Design review of a minibinder against a HicB family antitoxin

The site on this bacterial protein, a HicB family antitoxin of a type II toxin-antitoxin system, poses a problem of mixed chemistry. Aliphatic and aromatic side chains lie along its strands and the start of a helix, bordered by loops with charged residues and polar backbone groups. A binder has to cover the greasy surface while accommodating that polar border.

Target sequence: MAQKTVIHKGYHGTIKVNTEDYSLFGTILFIDEEICYSGKTFAELEDDFKRVVEAHIQSCKEKGVEPPFRG

Starting binder sequence: DKMIEFIENIIKDLEKDPENGKEVAILVFEELFEKLEKENPKIREELIKRRKEVKKIFKDLEELADKELSEEDIRKLKRILDFLKKIIEENN

Predicted starting complex, target first:
Amino acid sequence: MAQKTVIHKGYHGTIKVNTEDYSLFGTILFIDEEICYSGKTFAELEDDFKRVVEAHIQSCKEKGVEPPFRG
Amino acid sequence: DKMIEFIENIIKDLEKDPENGKEVAILVFEELFEKLEKENPKIREELIKRRKEVKKIFKDLEELADKELSEEDIRKLKRILDFLKKIIEENN
């Protein structure tokens, strides 16, 4: 079975369960940085994922480099 | 209880958005089941007593994973999550 990911502007991220505090979390795939997001519901996880993706895109623009995925 | 609240949140996600909620619900069930079986001897003994029911649950999860959910399938997945809540409540 293919694992579910969250997707925003070409970025893919994982969905995992934190069994210590009972939340969802994940990391952005296929980039050199370790960028994490989380939420207590899937909706919150998805919102947090979108936030960190937008921040990464903005960081790329500020450095004068292209973001790693089309979006 | 934080674990029960988390399961209830996942049930609500499933009700609102069955397509995305299905895979999250299956993941959450599997991860919490493994944690409880590994870390809670009372719950592990109860799960052994109910091994036929547990076997059917995992078979049902396998079947649900590969299909679009009907309303009956959504109710089945909710009952599976409720099984875990009940085990936690009874053996806390």

All structures and outcomes here are computed predictions, and no binding has been measured.

The starting binder meets the site mainly through its first two helices. Binder F6, V24 and L27 lie against the surface formed by target I15, V17, Y22, L24 and F42, while binder D13, N20 and K35 make hydrogen bonds around it. Each mutant is made from and compared with the reference, meaning the best design so far, which is initially the starting binder. Mutations always refer to the binder.

1. F6L makes the modelled interaction much weaker. In the reference, this helix 1 phenylalanine rests against target V17, Y22, S23 and L24; with leucine, the binder has no reliable placement. Leucine is still hydrophobic, so the likely loss is the reach and flat face of the ring.

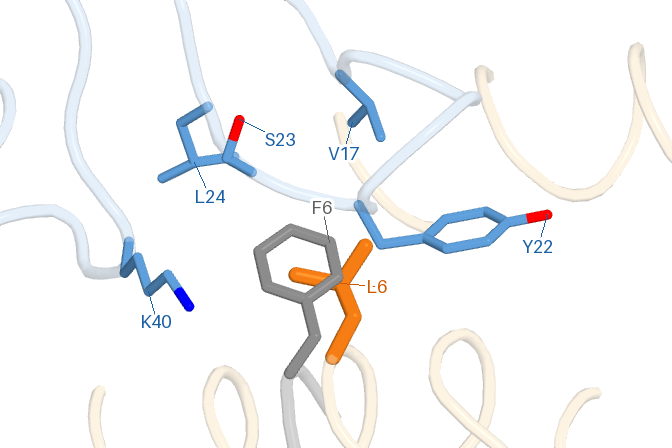
F6L, with the old side chain in gray, the new one in orange, and target V17, Y22, S23, L24 and K40 in blue. These views use one predicted model apiece and draw its polar contacts as dashes; the text follows the consensus of the predictions, so the two can differ.

2. V28M also leaves the predicted interaction far weaker. The helix 2 valine only grazes target V17 and L24, yet the mutant cannot be docked with confidence. There may be too little room here for a longer side chain.

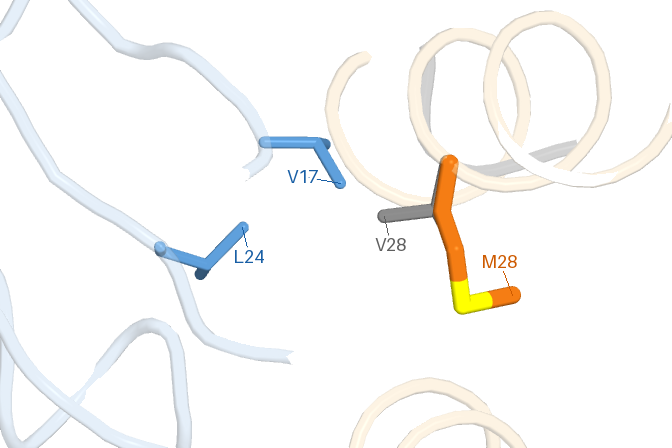
V28M beside target V17 and L24.

3. With K2E, the modelled interaction weakens sharply. The helix 1 lysine lies against target Y22, and reversing its charge leaves the complex uncertain. Target E20 and D21 immediately precede that tyrosine, so repulsion between acidic groups is a plausible cause.

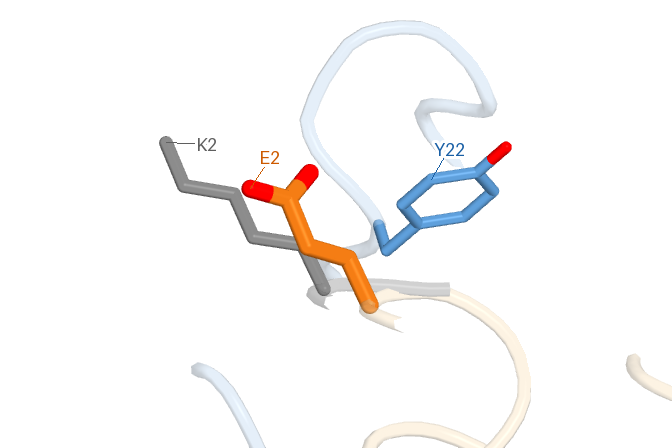
K2E next to target Y22.

4. K2R/F6L gives a much weaker predicted interaction. Both original residues touch target Y22, and no dependable arrangement replaces those contacts. Arginine preserves the positive charge but does not rescue F6L, which is enough by itself to account for the result.

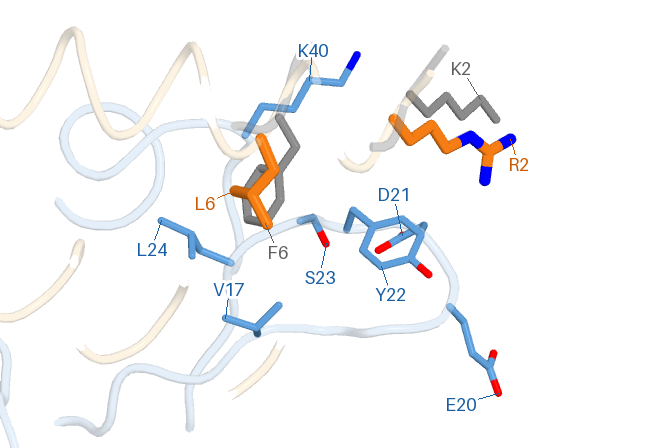
K2R/F6L among target residues including V17, E20, D21, Y22 and L24.

5. D13S/N20H/V24S greatly weakens the modelled interaction. In the reference, binder D13 hydrogen-bonds to the backbone of target F42, binder N20 bonds to target K4, and binder V24 covers target L24 and F42. The mutant has no trustworthy binding mode. All three original residues touch target F42, so that end of the site probably loses its support, though the blame cannot be apportioned.

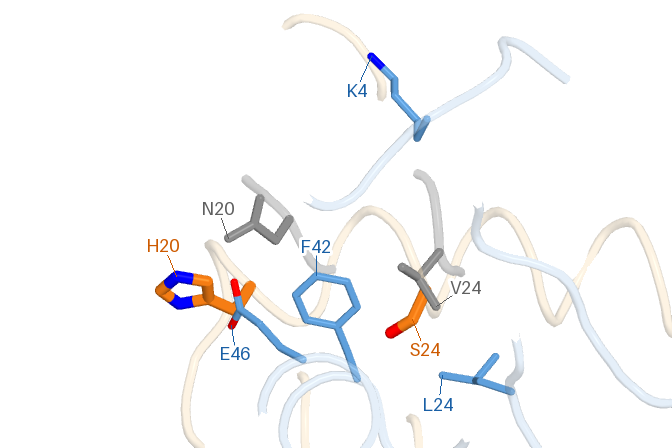
V24S and N20H with target K4, L24, F42 and E46.

6. For K2I/L32V, the computed interaction is far weaker. Binder K2 and L32 meet target Y22 from helices 1 and 2, and after their replacement the binder's position is unresolved. Shorter, branched side chains may fail to enclose the tyrosine, but neither mutation is tested alone.

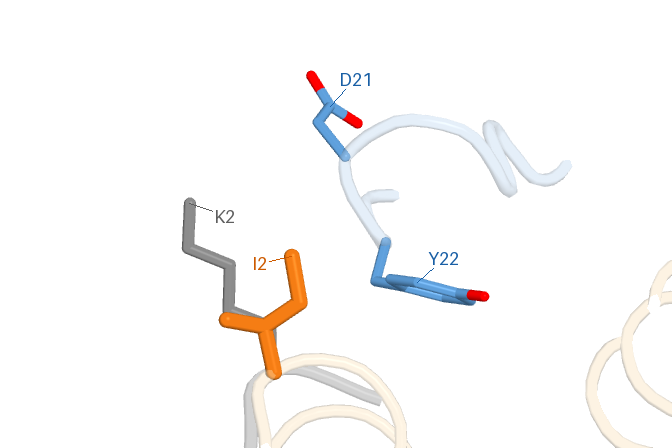
K2I near target D21 and Y22.

7. K2I/E23I weakens the modelled interaction. The isoleucines keep the old partners, target Y22 and K4 respectively, but binder N20 stops packing against target K4. Removing an acid beside that lysine could be costly, as could losing the charge of binder K2. Since K2I still permits a defined complex here, L32V probably contributes to the larger loss in mutant 6.

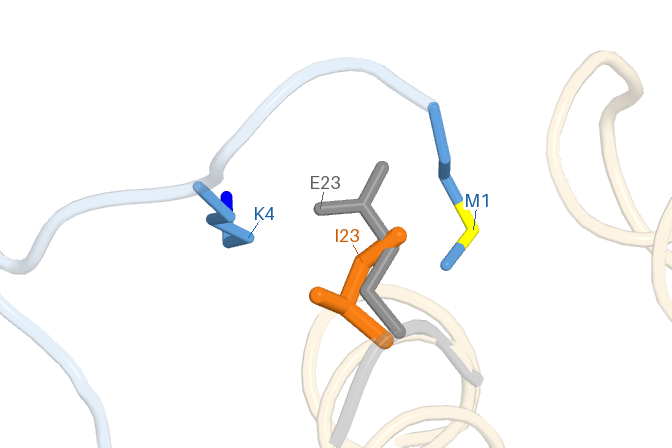
E23I with target M1 and K4.

8. D13K brings a large drop in predicted interaction strength. The aspartate hydrogen-bonds to the backbone of target F42, whereas the lysine mutant finds no convincing fit. Target F42 begins a helix, where free backbone NH groups generally welcome a carboxylate. Lysine cannot accept such a bond, which may explain the drop.

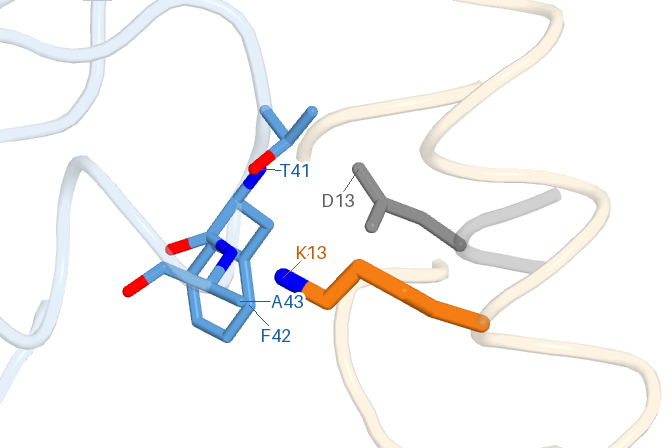
D13K, laid onto the earlier design's pose, with target T41, F42 and A43.

9. M3R makes the modelled interaction stronger. Like methionine, the arginine in helix 1 leans on target Y22, while binder K35 loses its contact with that ring. These contacts do not explain the gain, although extra positive charge may suit the acidic stretch at target E20 and D21. M3R is carried forward in the new reference.

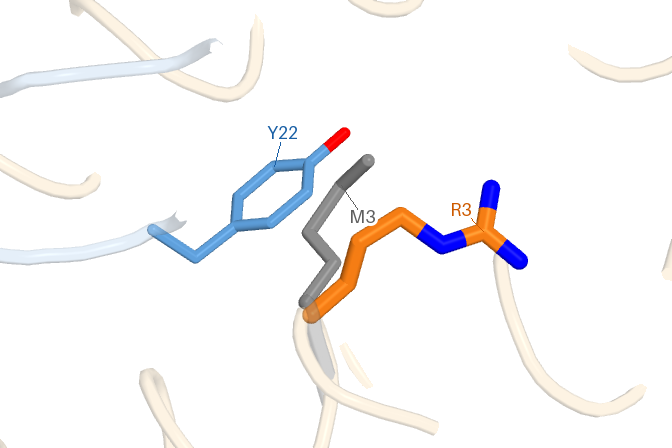
M3R beside target Y22.

10. F6L, now combined with the retained M3R, leaves the predicted interaction much weaker. This time the contacts can be read: leucine keeps target Y22 but loses V17, S23 and L24, and binder V24 also parts from target L24. This supports the inference that the phenyl ring spans the strands in a way leucine cannot.

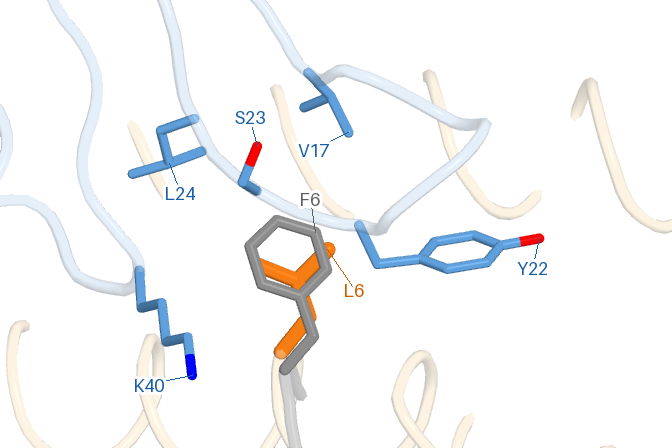
F6L against target V17, Y22, S23, L24 and K40.

11. With N20D/E23Q/E31M in helix 2, the modelled interaction gets weaker. Binder D20 replaces the hydrogen bond to target K4 with a salt bridge, but also puts negative charge close to target E46. Binder Q23 and M31 keep the contacts with target K4 and V17 respectively. Repulsion may outweigh the new bridge, although the other mutations could contribute.

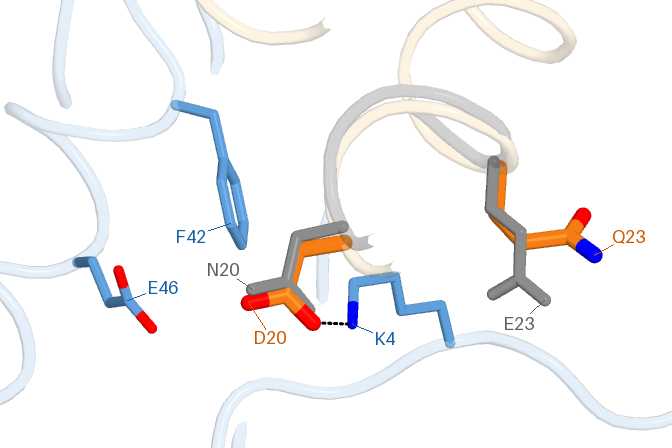
N20D and E23Q near target K4, F42 and E46.

12. F6L/I26M weakens the computed interaction severely. Leucine again retains only target Y22, and binder V24 again loses target L24. Neither isoleucine nor methionine at binder position 26 touches the target consistently, so F6L is the likely cause.

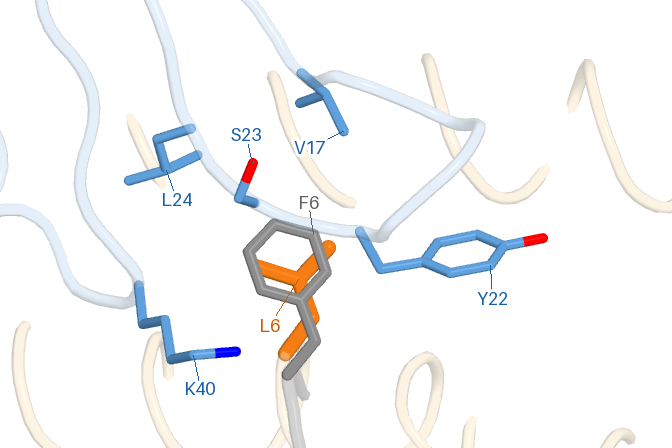
F6L with target V17, Y22, S23, L24 and K40 around it.

13. R3W/F6V/E31Y yields a far weaker modelled interaction. The original residues together cover target V17, Y22, S23 and L24, and the mutant cannot be placed reliably. New aromatics at binder positions 3 and 31 apparently do not make up for the ring removed at 6, though the separate effects are unknown.

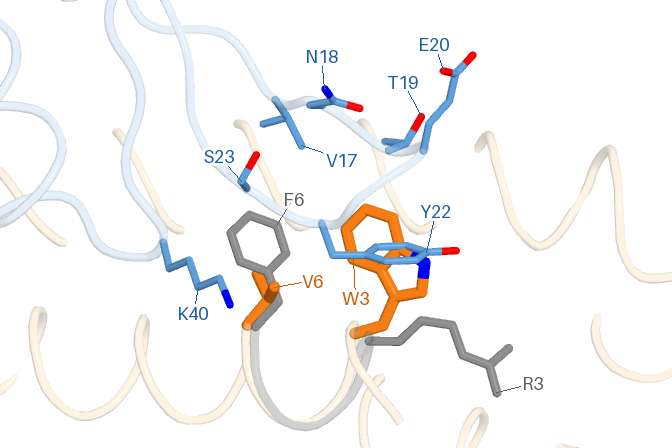
F6V and R3W, laid onto the earlier design's pose, with target residues including V17, E20, Y22 and S23.

14. After N9M/I10T in helix 1, the predicted interaction is weaker. Methionine touches target K40 and T41 but cannot reproduce the asparagine's hydrogen bond to the K40 backbone. Threonine gives up the isoleucine's marginal contact with target L24, and binder D13 no longer packs against target F42. Either the missing bond or looser seating of the helix could be responsible.

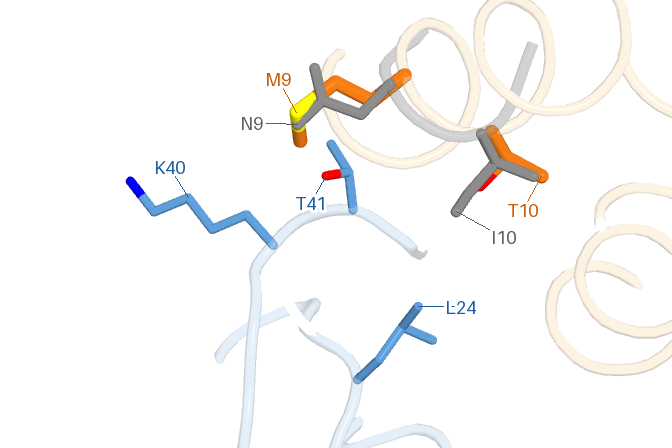
N9M/I10T with target L24, K40 and T41.

15. E23Y/F58I strengthens the modelled interaction. Where glutamate touches only target K4, tyrosine reaches target M1, Q3, K4 and I15 and hydrogen-bonds to the K4 backbone. Binder I26 also gains contact with target M1. Binder position 58, in helix 3, has no lasting target contact before or after, so the tyrosine's hold on the target's N-terminal segment is the likelier explanation, though it is not isolated. Both mutations join the reference.

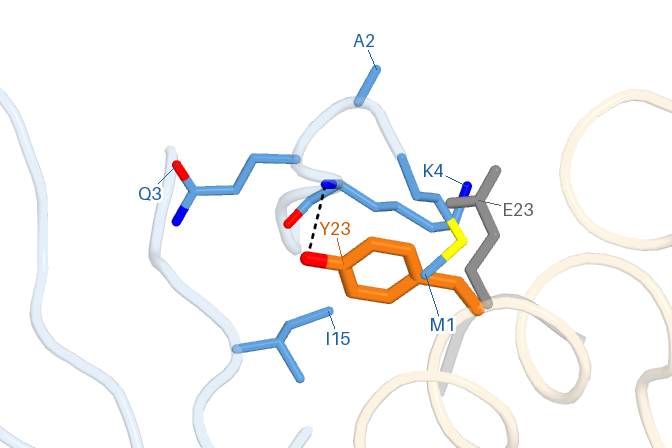
E23Y alongside target M1, A2, Q3, K4 and I15.

16. With K22A/D73E/K86R, the predicted interaction grows stronger. None of these positions, 22 in helix 2 and the others in helix 4, engages the target steadily in either design. However, binder loop residue D66 now touches target M1 and hydrogen-bonds to the backbone of target A2. An indirect adjustment of the bundle may bring the loop closer, but no single mutation can be credited. All three are carried forward.

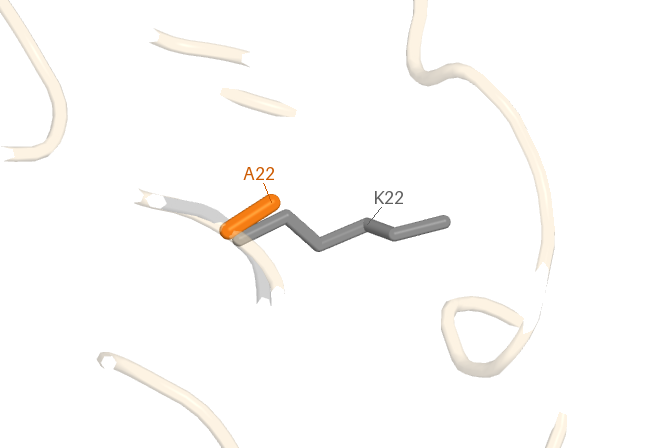
K22A, with no target residue close enough to be drawn.

17. K2R/Y23F makes the modelled interaction weaker. Arginine keeps the contact with target Y22. Phenylalanine still meets target M1, K4 and I15, but loses Q3 and the bond to the K4 backbone. Binder N9 also loses its bond to target K40, and binder A65 separates from target M1. The missing hydroxyl is a plausible cause, although K2R may share responsibility.

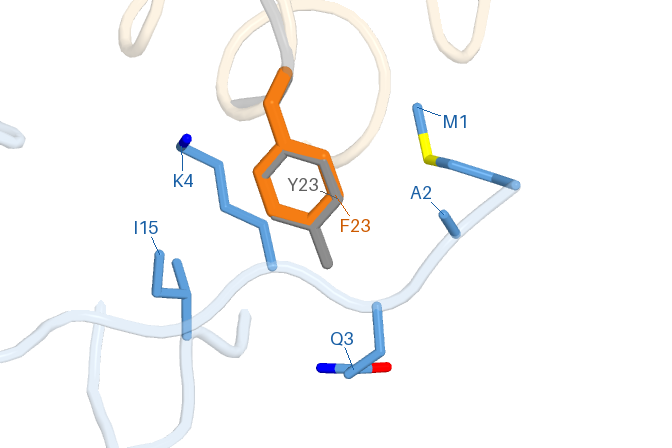
Y23F alongside target M1, A2, Q3, K4 and I15.

The best design overall is mutant 16, which carries M3R/K22A/E23Y/F58I/D73E/K86R. Its modelled interaction is much stronger than that of the starting binder, and its interface is predicted with confidence.

Final binder sequence: DKRIEFIENIIKDLEKDPENGAYVAILVFEELFEKLEKENPKIREELIKRRKEVKKIIKDLEELADKELSEEEIRKLKRILDFLKRIIEENN

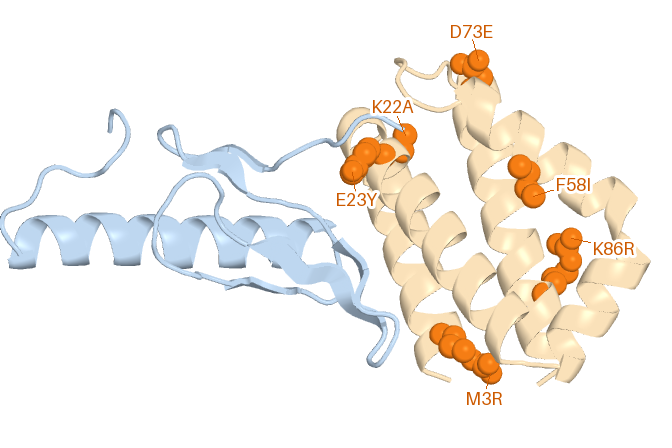
The whole final complex, with the target in pale blue, the binder in pale orange, and side chains that differ from the start as orange spheres.

The predictions favor a hydrophobic centre built on binder F6, whose ring spans target V17, Y22, S23 and L24, with binder V24, L27 and L32 covering the neighbouring surface. Beside target Y22 and its acidic loop, they favor positive side chains, K2 and R3 on the binder. Around the border, they favor groups that can hydrogen-bond to the target's backbone: binder N9 to target K40, binder D13 to target F42, and binder Y23 and D66 to target K4 and A2. Tyrosine at binder position 23 appears useful because it offers both a broad ring and a hydroxyl.

The clearest things to avoid, each shown by a single mutation in the models, are leucine at binder position 6, methionine at 28, and charge reversal at 2 or 13. Combined mutants add more tentative warnings against an acid at binder position 20 near target E46, a shorter side chain at 32, and removing the hydrogen-bonding groups at 9 and 23.